Mutating a helical minibinder against a STAS domain

The target is a STAS domain-containing protein, possibly just one domain of it: MEIRTLFDEVPYEFALEGRLDTNTAPQLEDFVGDLYAQAVSDIVVDMKKCDFVSSAGLRVIVAMQKRASSSNGSLVFRHVQDEVMDVFQMTGFDKILTFV

The starting binder has 87 residues: NRRRRRRRIRNEIQFLIQLYEVMEFIFDNIVDLIEEIERLMERGDEDDEEELEKAIRRLRLLVEFYEELEEYADQTIDEIEDEADND

The predicted pose of the binder on its target:
Amino acid sequence: MEIRTLFDEVPYEFALEGRLDTNTAPQLEDFVGDLYAQAVSDIVVDMKKCDFVSSAGLRVIVAMQKRASSSNGSLVFRHVQDEVMDVFQMTGFDKILTFV
Amino acid sequence: NRRRRRRRIRNEIQFLIQLYEVMEFIFDNIVDLIEEIERLMERGDEDDEEELEKAIRRLRLLVEFYEELEEYADQTIDEIEDEADND
Repeated sequence: MEIRTLFDEVPYEFALEGRLDTNTAPQLEDFVGDLYAQAVSDIVVDMKKCDFVSSAGLRVIVAMQKRASSSNGSLVFRHVQDEVMDVFQMTGFDKILTFV
Repeated sequence: NRRRRRRRIRNEIQFLIQLYEVMEFIFDNIVDLIEEIERLMERGDEDDEEELEKAIRRLRLLVEFYEELEEYADQTIDEIEDEADND
């Protein structure tokens, strides 16, 4: 899985490319951990090239949403593919996430 | 600062409420999927085989995510307790 920075100011925007699964969830967790350490509070995630999200991936997204809520920041997802949106909707997680 | 700490605790409680709302939704969908799987198995139609596999995959995903949310809820409660104890 590739994580590619698209915009590094406000909001901080990056793309997820590939599968967000048990093997790659730690990569995303480490990446956003560094952003939080830099006091980044407004994040946009481009998912145009992300075609799969597992429960482990969802867990990382839960942590990101909690951080946005607790820091009075924002978390927004762009270009979510139909299969991934089905996962968000099936879990009800779409009700607390923000999409554009 | 005591006011800032209490605000963080309130924010964590609100997030915990959102987690349990999602968990309730997941539980309802698990029940619905089990019923759908039972109906598909009772019919035994060859055209239903792909639907059955899809329903089973969705069931596994829901169960796994429910478990992750429970662990996250426990961690959130631990954080609230830690915030309260530092007074």

The site is mostly helical. The target's Leu58, Val62, Val87, Met90, Thr91, Phe93 and Ile96 form a largely nonpolar surface, bordered by its positively charged Arg59, Lys66 and Lys95. Two binder helices lie across it. All structures and binding outcomes here come from computational prediction, and none has been measured. Each mutant alters only the binder and is compared with the parent sequence, the best design up to that point.

The first mutant combines Leu19Tyr and Leu69Ala, and predicted binding is greatly reduced. In the parent, Leu69 rests on the target's Val62, while Leu19 only grazes it. The mutant cannot be placed reliably on the target. Adding a bulky ring on one helix or removing nonpolar surface from the other could each spoil the fit.

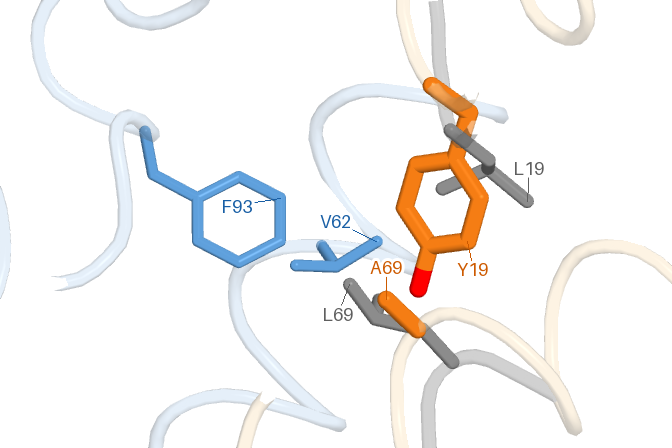
Leu19Tyr and Leu69Ala near target Val62 and Phe93, with old side chains in gray, new ones in orange and target residues in blue. The close-ups each come from a single predicted structure, whose polar contacts are dashed; the text follows the consensus of the predictions, so the two can differ.

Phe65Tyr, on the second helix, is predicted to weaken binding. Phe65 sits against the target's Leu58, Val62, Thr91 and Phe93. Tyrosine adds only a hydroxyl, yet no dependable bound arrangement emerges, suggesting that this greasy patch has little room for a longer side chain with a polar tip.

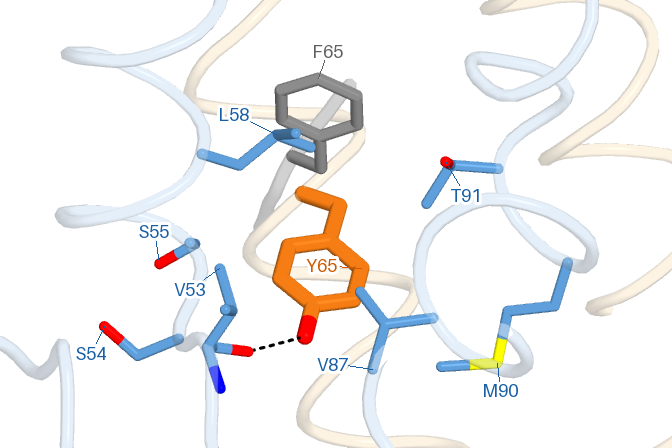
Phe65Tyr with target Ser55, Leu58, Val87 and Thr91.

With Phe25Thr and Glu68Asp, predicted binding is improved, and this mutant becomes the parent sequence. Thr25 stays against the target's Thr91 and Gly92 and hydrogen bonds to its Lys95, which the ring merely leaned on. The shorter Asp68 keeps the salt bridge to target Arg59. A small polar group may suit the edge of the site, though either mutation could be responsible.

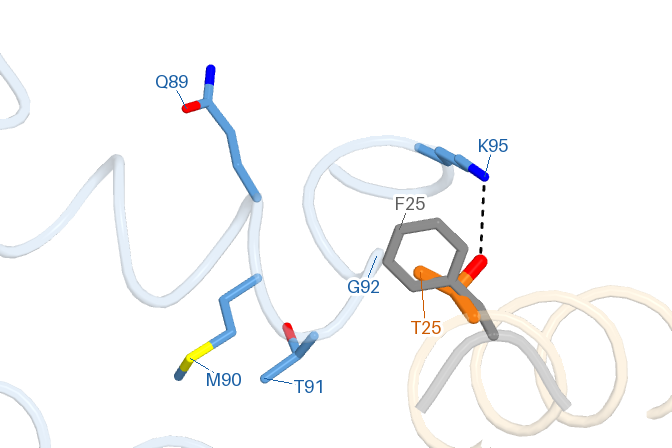
Phe25Thr beside target Thr91, Gly92 and Lys95.

Val22Ala with Leu69Ile leaves predicted binding essentially unchanged, so neither is kept. Val22 touches the target's Gly92, Phe93 and Ile96, of which alanine retains only Phe93. Residue 69 moves from target Val62 to Phe93. The nonpolar packing seems to be rearranged without net benefit.

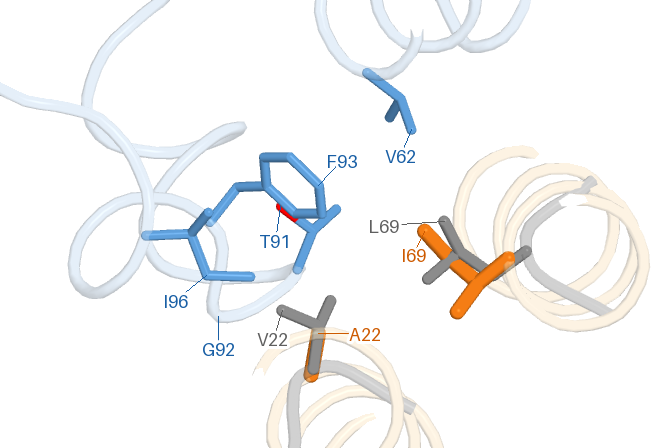
Val22Ala and Leu69Ile among target Val62, Gly92, Phe93 and Ile96.

Thr25Ser plus Arg58Val is predicted to weaken binding sharply. Serine loses the hydrogen bond to target Lys95 and only brushes the target's Thr91 and Gly92, while Val58 meets target Met90 as arginine did. Threonine's methyl group may help hold its hydroxyl in position, but the valine could also carry a cost.

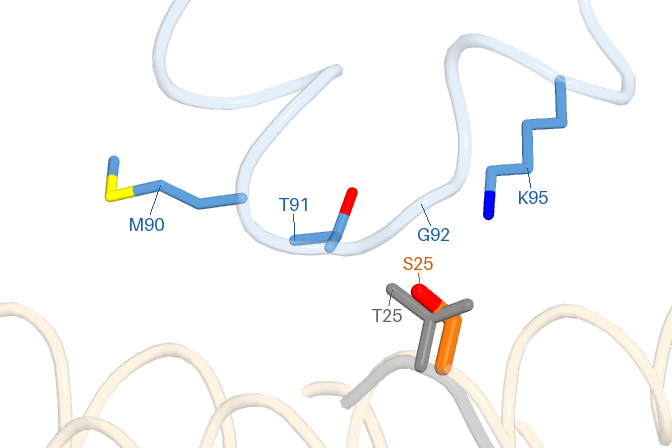
Thr25Ser with target Thr91, Gly92 and Lys95.

Pairing Ile13Gln with Val22Ala is predicted to strengthen binding, and both pass into the parent sequence. Residue 13 has no lasting contact with the target in either form. Ala22 again keeps only target Phe93, which the binder's Leu69 now also reaches. Since Val22Ala was also part of a neutral pair, the contacts do not settle where the gain comes from.

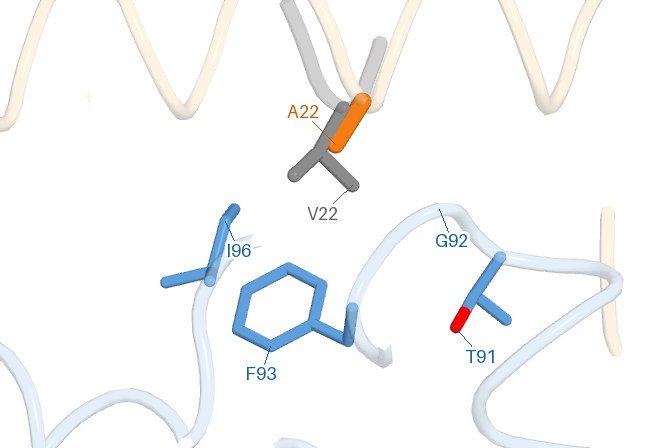
Val22Ala next to target Gly92, Phe93 and Ile96.

Glu12Gln and Leu61Phe together make little difference to predicted binding, and the parent stands. Residue 12 gives up a marginal touch on target Ser70. Leu61 contacts the target's Ser54 and Val87, and phenylalanine extends this to its Ser55, Leu58, Met90 and Thr91. Touching more of the target does not necessarily make a better design.

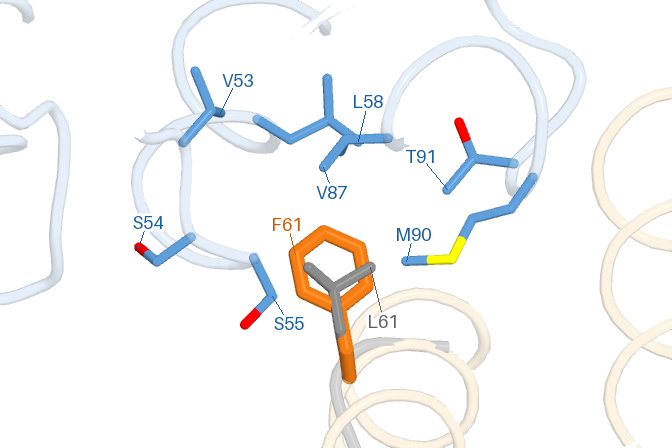
Leu61Phe against target Ser54, Ser55, Leu58, Val87, Met90 and Thr91.

For Leu62Phe with Glu71Met, predicted binding falls steeply. In the parent, Leu62 lies on target Met90 and Glu71 forms a salt bridge with target Arg59. The mutant yields no trustworthy complex to inspect, but methionine cannot supply that charge pairing, and the larger ring may crowd the interface.

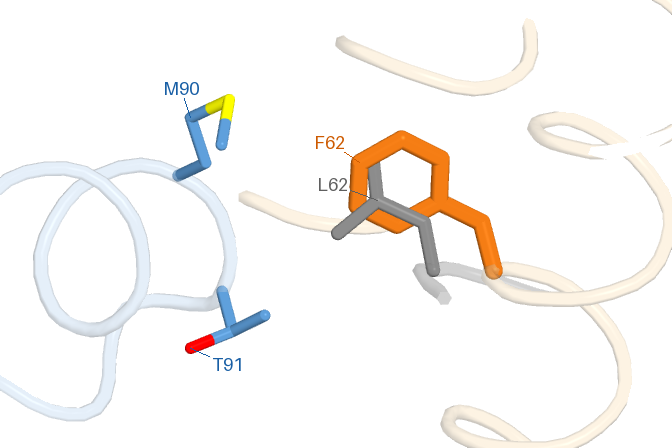
Leu62Phe beside target Met90 and Thr91.

Combining Asn29Trp with Leu61Phe greatly reduces predicted binding. Asn29 hydrogen bonds to the backbone of target Met90, whereas tryptophan only rests against that residue. Phe61 again spreads further than leucine, and the binder's Glu64 loses its hydrogen bond to target Ser55. Leu61Phe was tolerated in another pair, so suspicion falls on the tryptophan or on the two large rings together.

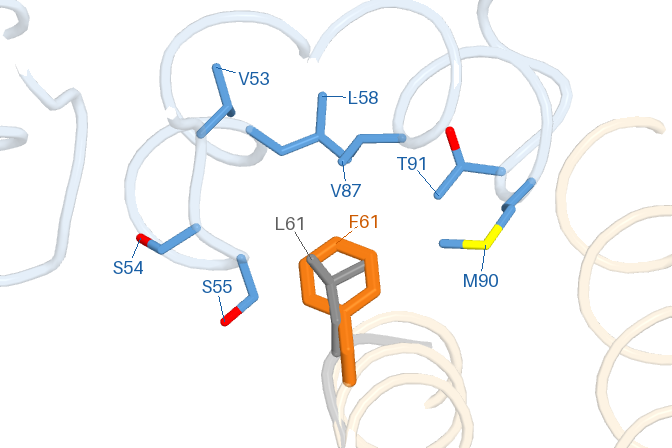
Leu61Phe with target Ser54, Ser55, Val87 and Thr91.

Phe15Glu and Ala22His, both on the first helix, are predicted to weaken binding severely. The parent's Phe15 lies along target Gln65 and Lys66, and its Ala22 meets target Phe93. The mutant's placement is too uncertain to read contacts from. Trading a ring for a charge and pushing a larger polar group toward a nonpolar surface are both plausible causes.

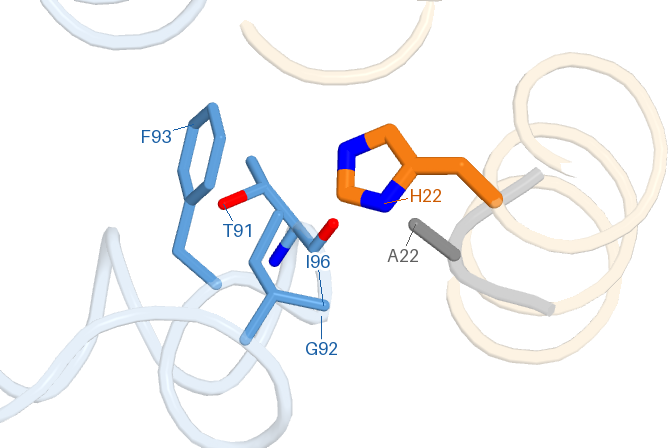
Ala22His near target Gly92, Phe93 and Ile96.

With Leu61Ile and Tyr72Ala, predicted binding is reduced. Residue 61 shifts from the target's Ser54 and Val87 to its Met90. Tyr72 covers target Val62, Ala63 and Lys66, while alanine scarcely reaches Val62. Losing that broad aromatic cover probably hurts, although the two mutations are not separated.

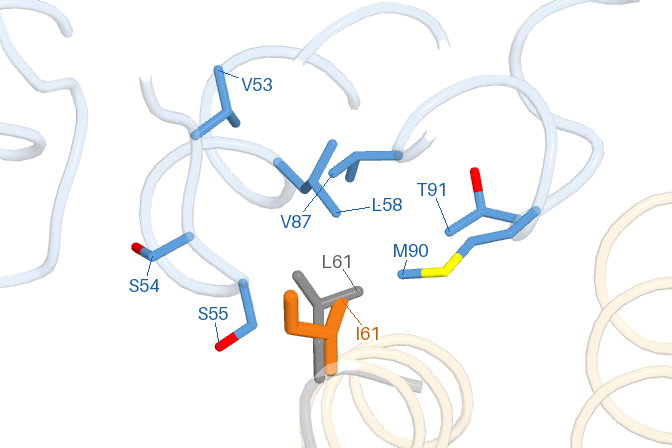
Leu61Ile among target Ser54, Val87 and Met90.

Ile26Gln plus Leu61Gln gives much weaker predicted binding. Gln26 keeps isoleucine's contact with target Thr91 and adds a hydrogen bond to its backbone. Gln61 gives up leucine's packing on target Ser54 and Val87 and merely skims the surface. The new bond apparently cannot make up for turning two nonpolar side chains polar.

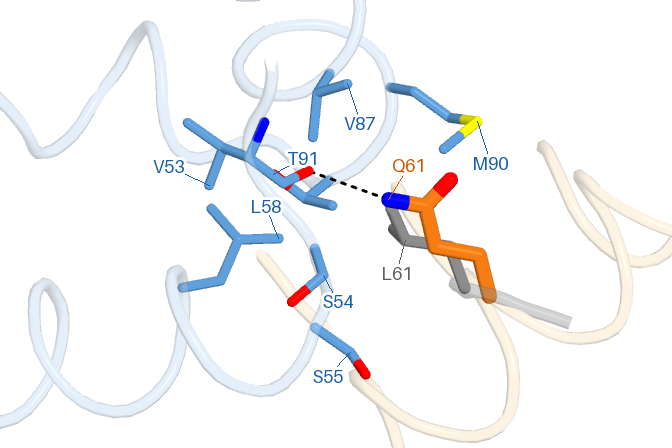
Leu61Gln with target Val53, Ser54, Val87 and Met90.

Phe65Arg with Glu71Phe is predicted to weaken binding. Arg65 keeps most of the ring's neighbors, loses target Val62 and hydrogen bonds to target Ser55, but it brings a charge into a nonpolar patch. Phe71 makes no stable contact where glutamate paired with target Arg59. Either the misplaced charge or the missing salt bridge could account for the drop.

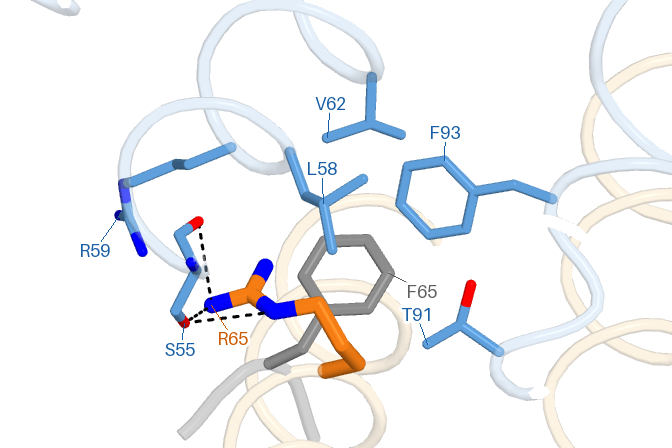
Phe65Arg facing target Ser55, Leu58, Val62, Thr91 and Phe93.

Phe65Thr alone is predicted to strengthen binding, and it joins the parent sequence. Threonine keeps the target's Thr91 and Phe93 and releases its Leu58 and Val62. Elsewhere, the binder's Arg7 gains contact with target Asn72, and its Arg8 and Glu12 with target Ser70. A compact residue may let the helices settle better than the larger side chains tried here. Those distant contacts also appear in the Phe65Arg and Glu71Phe mutant, so they are not sufficient by themselves.

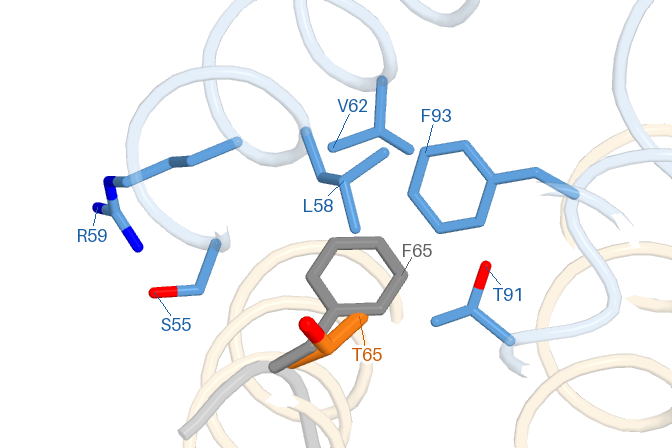
Phe65Thr facing target Leu58, Val62, Thr91 and Phe93.

After Phe15Tyr and Arg58Gln, predicted binding is much reduced. In this parent, Phe15 touches the target's Val62, Gln65, Lys66, Ser69 and Ile96. Tyrosine hydrogen bonds to the backbone of target Val62 but loses the last two of those neighbors, and the binder's Arg7, Arg8 and Gln18 lose contacts too. Gln58 stays on target Met90, which suggests that the added hydroxyl is the problem, perhaps by displacing the first helix.

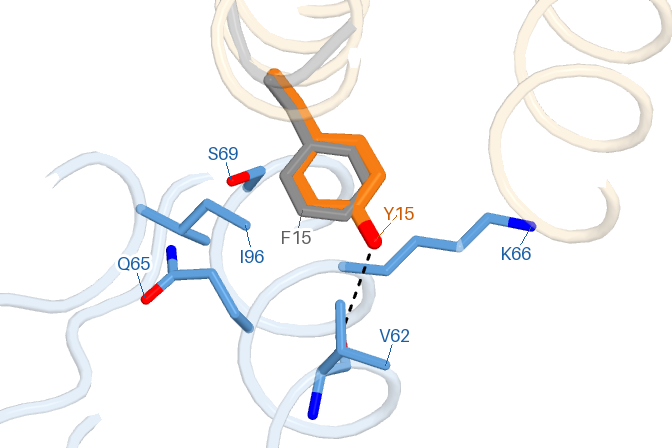
Phe15Tyr with target Val62, Gln65, Lys66, Ser69 and Ile96.

Thr25His and Thr76Asp bring a large fall in predicted binding. His25 swaps the hydrogen bond to target Lys95 for one to the backbone of target Gln89. Asp76 forms a salt bridge with target Lys66, which threonine hardly reached. Other losses may outweigh these bonds: the binder's Gln18 lets go of the backbone of target Lys95, and its Asp68 and Tyr72 stop packing against target Arg59.

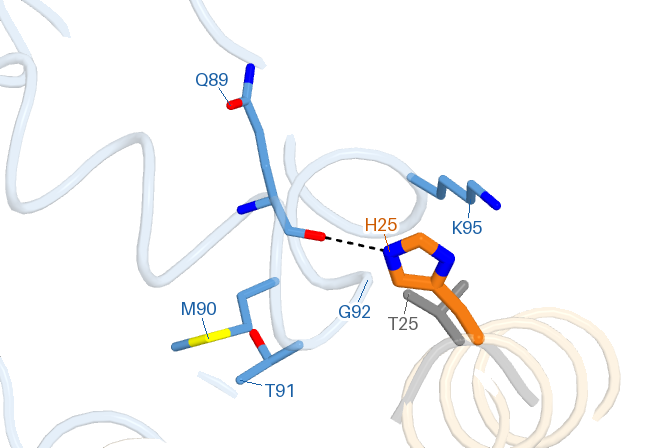
Thr25His beside target Gln89, Gly92 and Lys95.

Glu21Tyr with Thr25Trp lowers predicted binding. Residue 21 loses its faint contact with target Lys95. Trp25 hydrogen bonds to the backbone of target Gln89 and Met90 but, like serine and histidine, lacks threonine's bond to target Lys95. That recurring loss suggests the bond matters, though each case includes a second mutation.

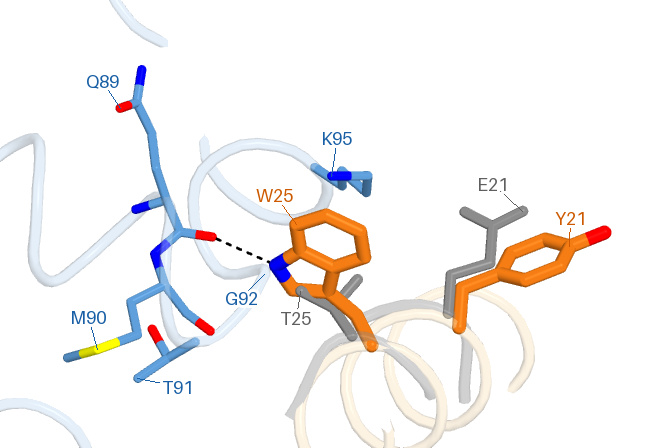
Thr25Trp and Glu21Tyr near target Gln89, Met90, Gly92 and Lys95.

Arg58Asn leaves predicted binding about where it was and is not adopted. Asparagine rests on target Met90 just as arginine does, so neither the length nor the positive charge of arginine seems essential here.

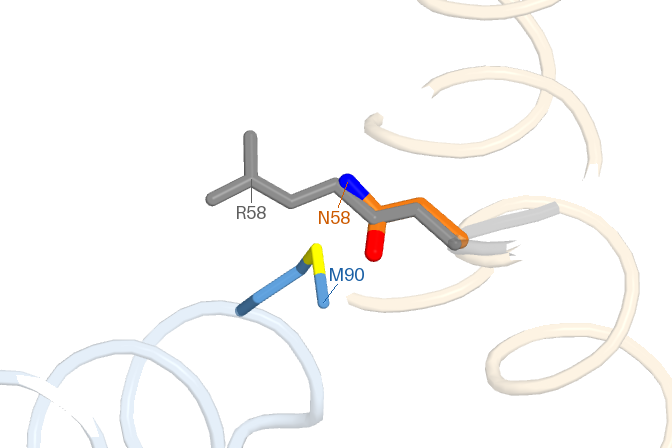
Arg58Asn next to target Met90.

The best design overall carries Ile13Gln, Val22Ala, Phe25Thr, Phe65Thr and Glu68Asp. Its predicted binding is far better than that of the starting binder, and its interface is modelled with confidence.

Its sequence is: NRRRRRRRIRNEQQFLIQLYEAMETIFDNIVDLIEEIERLMERGDEDDEEELEKAIRRLRLLVETYEDLEEYADQTIDEIEDEADND

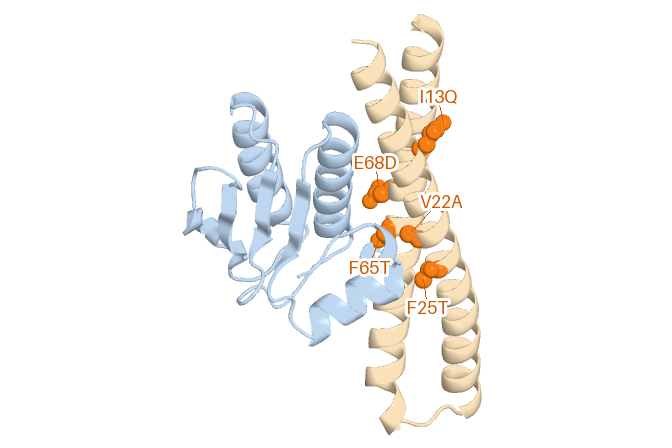
The whole final complex, with the target in pale blue, the binder in pale orange and side chains that differ from the start as orange spheres.

Against this target, the predictions favor nonpolar packing from both helices. The binder's Phe15 and Tyr72 lay aromatic rings over the target helix bearing Val62 and Lys66. Its Ile26 and Leu62 cover the region of target Met90 and Thr91, its Leu61 lies by target Ser55, and its Leu69 meets target Val62 and Phe93. Among these, small side chains do well: threonine at binder position 65, the only improvement traced to a single mutation, and alanine at position 22.

Around that core, the favored design places polar groups. Binder Thr25 hydrogen bonds to target Lys95 and binder Glu64 to target Ser55, while the amides of binder Asn11, Gln18 and Asn29 engage the target's backbone. Acidic side chains at binder positions 68 and 71 pair with target Arg59, and one at position 79 with target Lys66.

The predictions disfavor tyrosine at binder position 65. With less certainty, because the mutations came in pairs, they also argue against arginine there, added bulk at positions 19, 22, 25, 29 and 62, glutamine at 26 and 61, replacing Phe15 or Glu71, and trimming Thr25, Leu69 or Tyr72. An extra hydrogen bond or salt bridge is no guarantee of better predicted binding when it costs contacts already in place.